# Designing a minibinder against the ribonuclease P protein component

The target is the ribonuclease P protein component from Chloroflexota.

Target sequence: MSIQRIGREQRLRLKSDFENLRDQGKSRSNTFLVVRTVPNGLKHSRYGFIVSKRTSPLAVNRNRIKRILRDVISRIPLREERDILFIARKSALNATHAELLNATWHLCNKLELLHADGRETTTSKLR

Starting binder: EDYEETAEDLGIDDMTPEQYERVMKQFAKQLKKALEAGASPEEIAVLLLLEMIAVKLEDAEKQQ

Predicted starting complex, target first:
């Protein structure tokens, strides 16, 4: 199932969590997804995943995309102390795992969300 | 485990007229500030989504 556990304490869930993202967050997007983040003042990071009915009216497709994104994110060396919201766009429905991994890694890198001593980001830039 | 429960739908696509009015009232304030700051259409769409989530969570908390 999942490679990385995201417990209840690592999930965005309160109104104030989303108001903070709204008021102080930064976001980047590409064809496949949007990533929005804000420092949270905690010792760990918290995550949220949004796939609206506009992206897909079928719950099975939305759940599939959420599952793929969680797997992708578990493979990225994300830093701590951040609230991070991932929003799937319609193009994600047809993207391969590799495409989603590359797209998510790129956005996280642009938002300075990669762990400082983690994997070298040049792997994703082999172009 | 948490990832088995991740299919939870916040219901942001199913707004009541009252909820929609609350979203749009607050969003109008945020939109003016965002446009003055030069926000992209993508940033503006994210702000709207975040307001919708906030309204849904507020009402969910009142139902407890």
């Amino acid at each position: 199932m999942s490679i990385q556990r995201i417990g209840r304490e690592q999930r965005l869930r309160l109104k104030s969590d989303f108001e903070n993202l709204r008021d102080q967050g930064k976001s980047r997007s590409n064809t496949f997804l949007v990533v929005r983040t804000v420092p949270n003042g905690l010792k760990h990071s918290r995550y949220g995943f949004i796939v609206s009915k506009r992206t897909s009216p079928l719950a099975v497709n939305r759940n599939r995309i959420k599952r793929i994104l969680r797997d992708v994110i578990s493979r990225i060396p994300l830093r701590e102390e951040r609230d991070i919201l991932f929003i799937a766009r319609k193009s994600a429905l047809n993207a391969t795992h590799a495409e989603l991994l590359n797209a998510t890694w790129h956005l996280c890198n642009k938002l300075e969300l990669l762990h400082a001593d983690g994997r070298e980001t040049t792997t994703s830039k082999l172009r | 485990e948490d990832y088995e429960e991740t299919a939870e739908d916040l219901g942001i696509d199913d707004m009541t007229p009252e909820q929609y009015e609350r979203v749009m009232k607050q969003f109008a304030k945020q939109l003016k500030k965002a446009l003055e700051a030069g926000a992209s259409p993508e940033e503006i769409a994210v702000l709207l989504l975040l307001e919708m989530i906030a309204v849904k969570l507020e009402d969910a908390e009142k139902q407890q």

All structures and outcomes here come from computation, and none has been measured.

## The binder's second helix

The first mutant is L50T. Binder Leu50, in the second helix, rests against the target's Phe18, Leu21 and Arg22. The mutant is predicted to underperform the running best, for now the starting design. It yields no reliable bound pose, but small, polar threonine probably covers this greasy patch poorly.

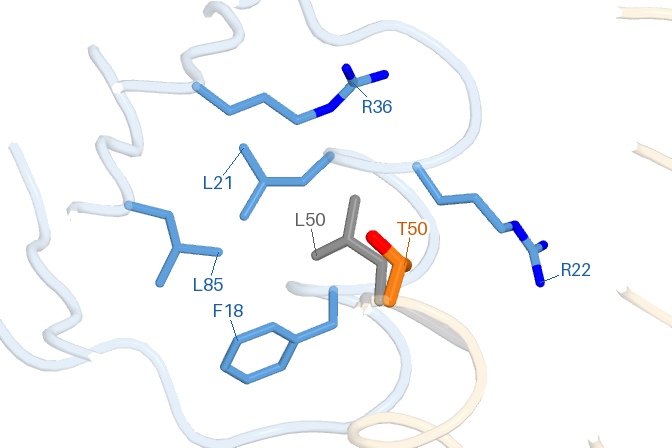
L50T beside target Phe18, Leu21 and Arg22, with the old side chain gray, the new one orange and the target's residues blue. Here and below, any dashes link polar atoms that lie close in one sampled model; some don't hold up in repeat predictions, and the text doesn't count them.

In E43Q/A54E, binder Glu43 starts out grazing the target's Ser27, and Ala54 its Lys15 and Glu19. With these substitutions, the binder is predicted to grip worse, so both are dropped. The model cannot place it confidently. A new carboxylate near target Glu19 could be responsible, though E43Q may contribute.

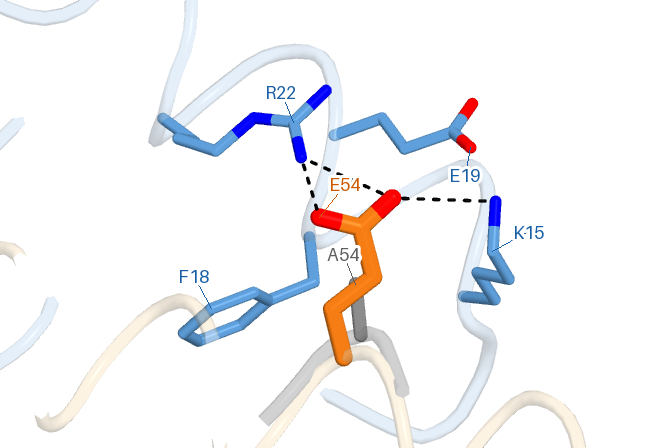
A54E with target Lys15, Phe18, Glu19 and Arg22.

Next is I53V/E58D. Binder Ile53 lies against target Phe18 and Ile50, while Glu58 forms a salt bridge with target Lys15. The pair leaves the modelled complex about as stable and is not kept. Asp58 preserves the bridge, Val53 reaches Phe18 but not Ile50, and binder Leu50 slips off Phe18. A little lost packing seems tolerable here.

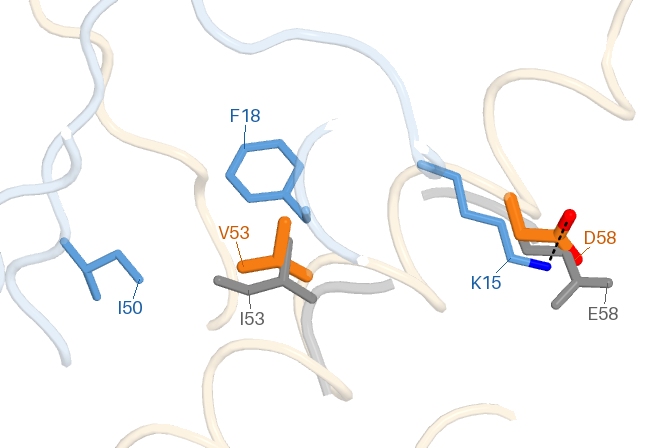
I53V/E58D with target Lys15, Phe18 and Ile50.

## The N-terminal loop and the target's sheet

A7S changes binder Ala7, a loop residue with no consistent target contact. Predicted affinity stays about as it is, and Ala7 remains. Serine hydrogen-bonds to the backbone of target Phe49, which may only repay the cost of taking its hydroxyl out of water.

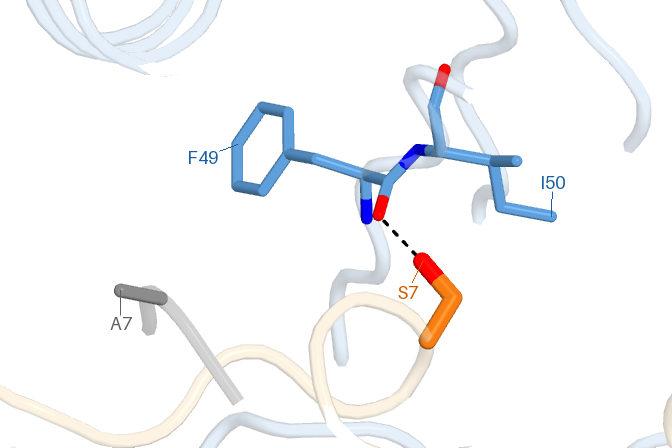
A7S with target Phe49 and Ile50.

## Facing the target helix from Lys15 to Arg22

E51Q replaces binder Glu51, which forms a salt bridge with target Arg22. The substitution is predicted to reinforce the interaction, and this mutant becomes the running best. Gln51 still engages Arg22, now through a hydrogen bond. A neutral amide may be cheaper to bury partly than a carboxylate, though the contacts alone do not explain the gain.

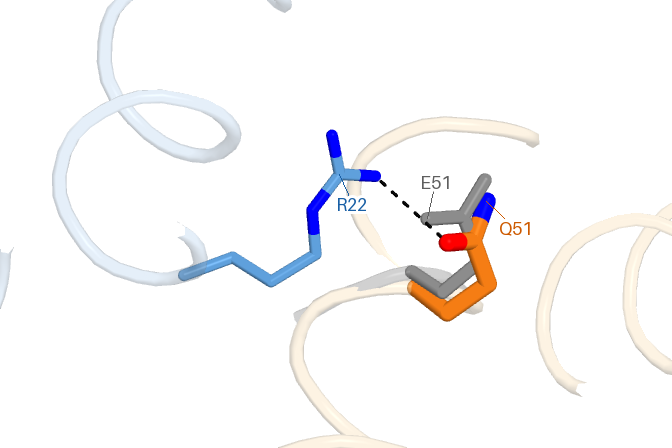
E51Q with target Arg22.

A54I alters the binder alanine that only brushes target Lys15 and Glu19. The computed hold on the target is tighter, so Ile54 joins Gln51 in the running best. Isoleucine nestles against Phe18 and the side chains of Lys15, Glu19 and Arg22, although binder Leu57 loses touch with target Leu14. It probably fills space that alanine leaves empty, since even charged side chains have hydrocarbon stems to pack against.

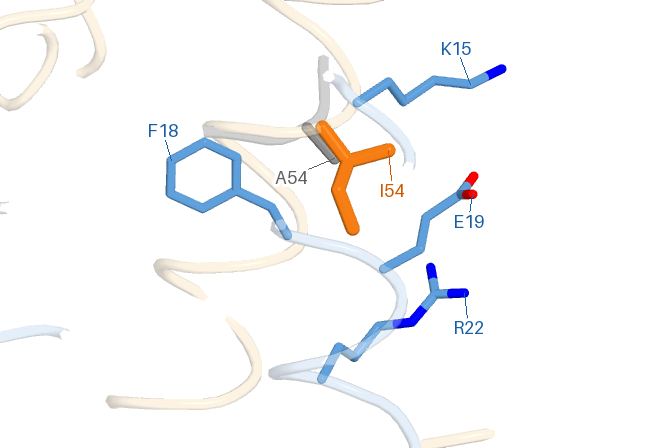
A54I with target Lys15, Phe18, Glu19 and Arg22.

I54E puts an acid in place of that isoleucine, amid target Lys15, Phe18, Glu19 and Arg22. The mutant is predicted to underperform the running best by a wide margin, so Ile54 stays. Glu54 reaches the same neighbors and forms a salt bridge with Arg22, but sits close to the negative Glu19. Binder Gln51 also loses its bond to Arg22, and Leu50 its contact with target Leu21. Repulsion and disturbed packing likely outweigh the bridge, which fits the earlier E43Q/A54E result.

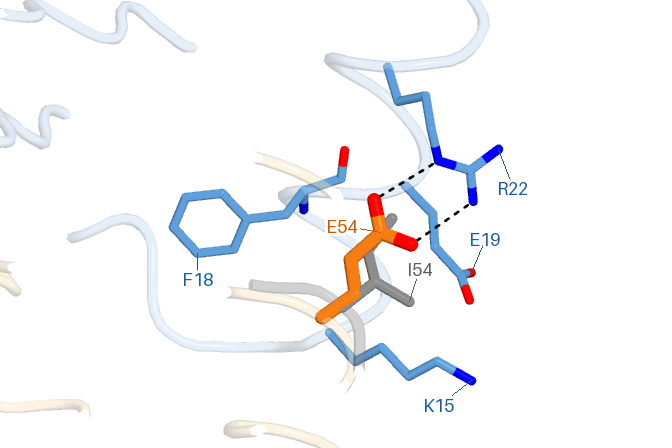
I54E with target Lys15, Phe18, Glu19 and Arg22.

## Along the target's sheet

E8F/E58D changes binder Glu8, which skims target Lys66, and Glu58, the partner of target Lys15. With both, the predicted grip is about the same, and neither is kept. The pose shifts, Asp58 retains the salt bridge, and binder Glu5 gains one to target Arg70. Phe8 only grazes target Phe49 and Ile50, so its ring probably buries too little to help.

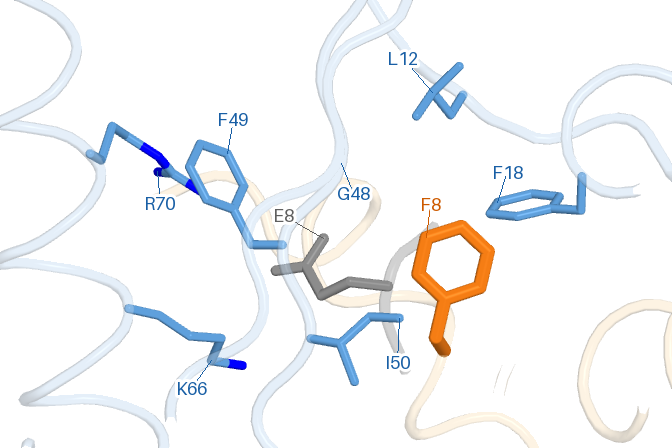
E8F with target Phe49, Ile50, Lys66 and Arg70.

E42M removes a glutamate on the binder's second helix that hydrogen-bonds to target Ser29 and pairs with Arg89. Computed stability is essentially unchanged, so Glu42 stays. Methionine lies against Ser29, Val34 and Arg89, apparently trading polar contacts for packing of similar worth.

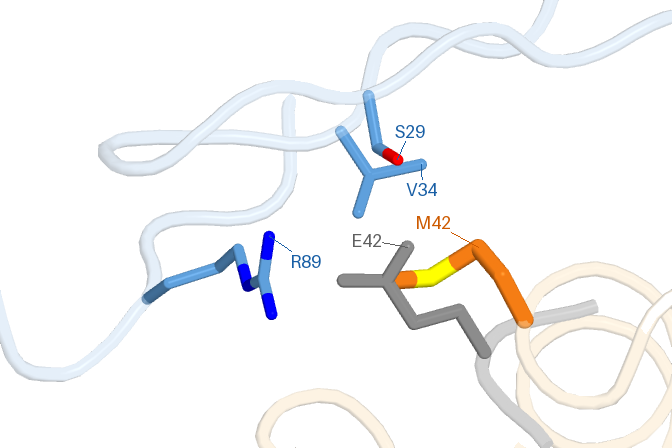
E42M with target Ser29, Val34 and Arg89.

D9N neutralizes binder Asp9, a loop residue just within reach of target Lys66. It leaves predicted affinity much as it is and is not carried forward. Asn9 makes no lasting contact, suggesting that the charge contributes little.

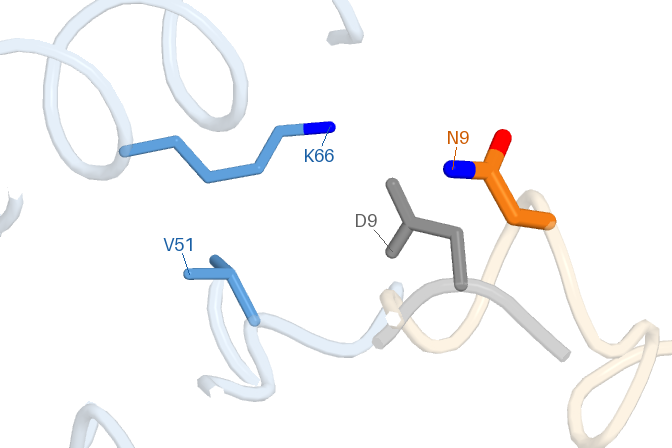
D9N with target Val51 and Lys66.

Y3W/L10Y changes two binder loop residues, neither of which touches the target steadily in the running best. The modelled interaction is reinforced, and both substitutions are carried forward. The pose shifts, with Trp3 settling against target Ile6, Tyr47, Phe49 and Arg70. Tyr10 lies on target Phe18 and Ile50 and hydrogen-bonds to the backbone of Leu12. Binder Ala7, Asp13 and Val46 also gain contacts with target Phe49, Ser52 and Arg36, respectively. The rings plausibly anchor the loop on hydrophobic surface, but neither can be credited separately.

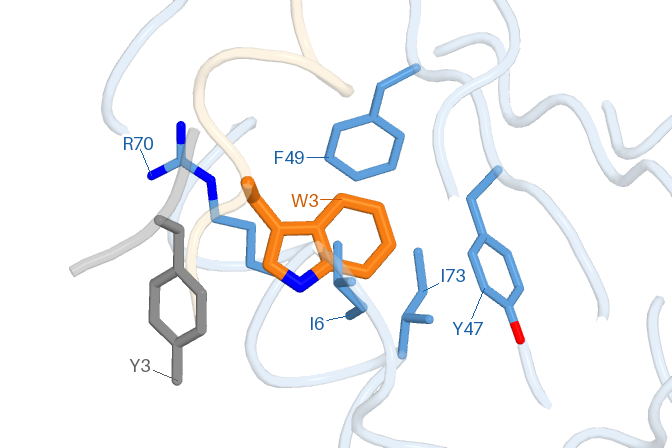
Y3W with target Ile6, Tyr47, Phe49 and Arg70.

## Along the second helix

L57E replaces binder Leu57, which now covers target Leu14, Lys15 and Phe18. The predicted hold is looser, so leucine stays. Of those partners, Glu57 keeps only Phe18, and it forms no salt bridge with Lys15. Nonpolar packing seems to matter more here than an opposite charge nearby.

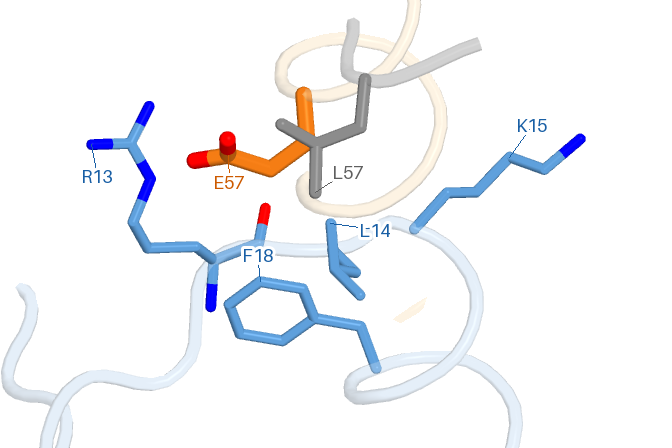
L57E with target Arg13, Leu14, Lys15 and Phe18.

A45G trims binder Ala45, which has no regular contact with the target. The mutant is predicted to perform like the running best and is set aside. Gly45 makes no steady contact either, while binder Glu42 regains its hydrogen bond to target Ser29. Glycine usually weakens helices, but no cost is apparent here.

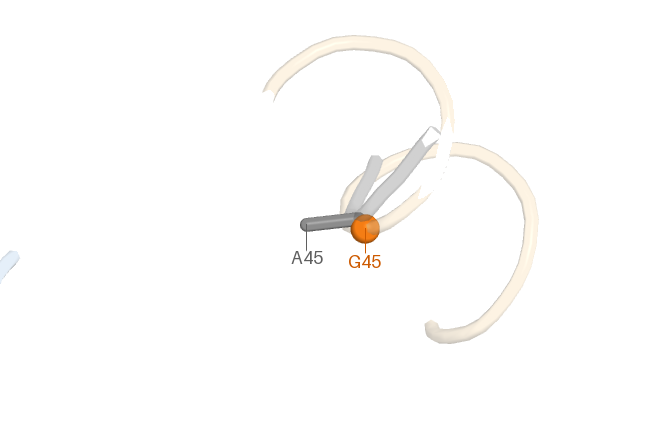
A45G, with no target residue close enough to draw.

Q51K/I54V changes binder Gln51, hydrogen-bonded to target Arg22, and Ile54, seated among target Lys15, Phe18, Glu19 and Arg22. This binder is expected to grip worse, so both are dropped. Lys51 brings positive charge close to Arg22, while the shorter Val54 keeps the other contacts but no longer reaches that arginine. Binder Tyr10 gains packing on target Leu12. Repulsion, lost packing at Arg22 or both could explain the decline.

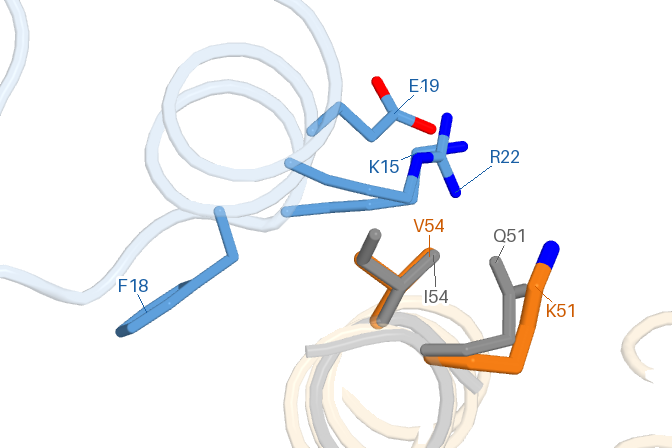
Q51K/I54V with target Lys15, Phe18, Glu19 and Arg22.

## The N-terminal loop

D9G removes the side chain of binder Asp9, which now has no steady partner. The modelled complex is about as stable, and Asp9 remains. Gly9 brushes target Phe49 and Ile50. Binder Ala7 gains a backbone-to-backbone hydrogen bond with target Val51, while Val46 loses contact with Arg36. As with D9N, this side chain appears to matter little.

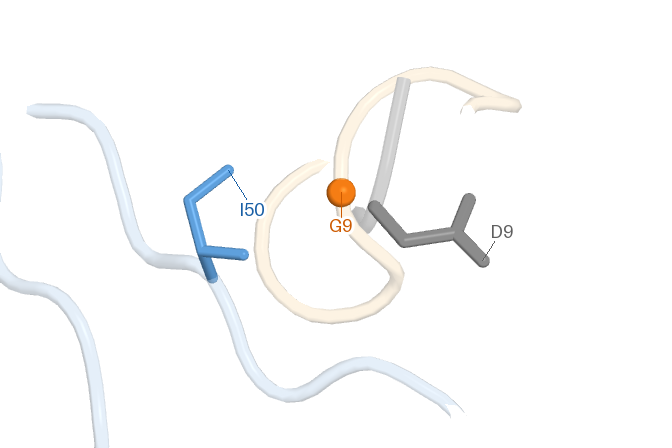
D9G with target Ile50.

E5D shortens binder Glu5, also without a lasting contact in the running best. Predicted affinity is left about as it is, so the substitution is not kept. Asp5 forms a salt bridge with target Arg11, but binder Ala7 and Val46 lose their packing on target Phe49 and Arg36. These changes may simply cancel.

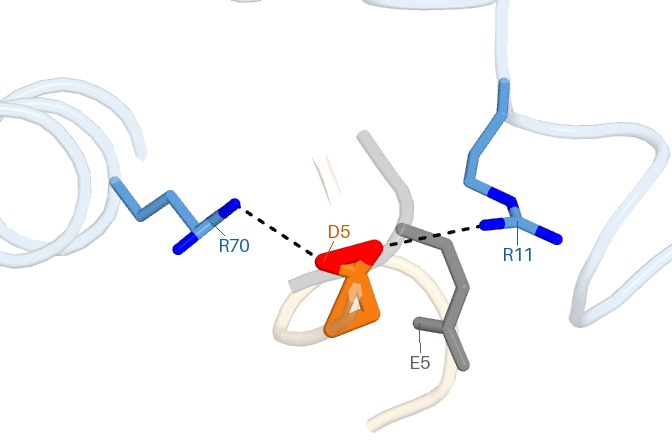
E5D with target Arg11 and Arg70.

## What this target wants from a binder

The best design overall carries Y3W/L10Y/E51Q/A54I. It is predicted to bind far better than the start, with a confidently modelled interface.

Final binder: EDWEETAEDYGIDDMTPEQYERVMKQFAKQLKKALEAGASPEEIAVLLLLQMIIVKLEDAEKQQ

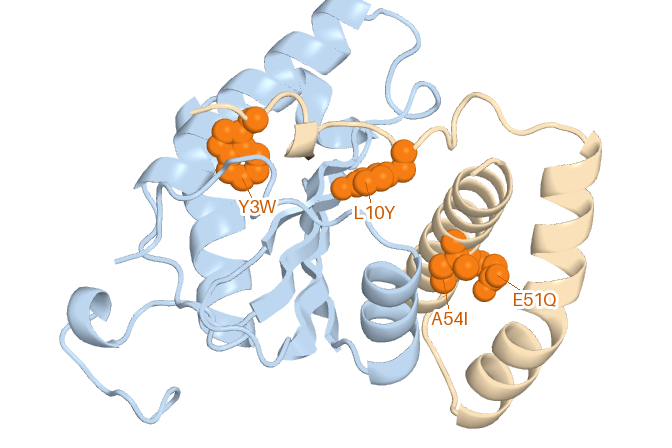
The final complex, with the target pale blue, the binder pale orange and the side chains changed from the start as orange spheres.

The predictions favor a hydrophobic helical face over the target's Phe18 and its neighbors, with leucine at binder positions 50 and 57, isoleucine at 54, and isoleucine or valine at 53. Binder Val46 and Leu49 extend that face onto the target's sheet around Ile87, though neither is varied here. At the rim, neutral glutamine is preferred at binder position 51 opposite target Arg22, and either acid at 58 pairs with target Lys15. In the loop, the favored combination is Trp3 near target Tyr47 and Phe49, with Tyr10 on target Phe18 and Ile50.

The predictions argue against threonine at binder position 50, glutamate at 57 and especially glutamate at 54, beside target Glu19. Lys51 combined with Val54 is also disfavored. The substitutions tried at binder positions 5, 7, 8, 9, 42 and 45 make little difference. Although this target is rich in lysine and arginine, the models favor covering its nonpolar patches over adding salt bridges.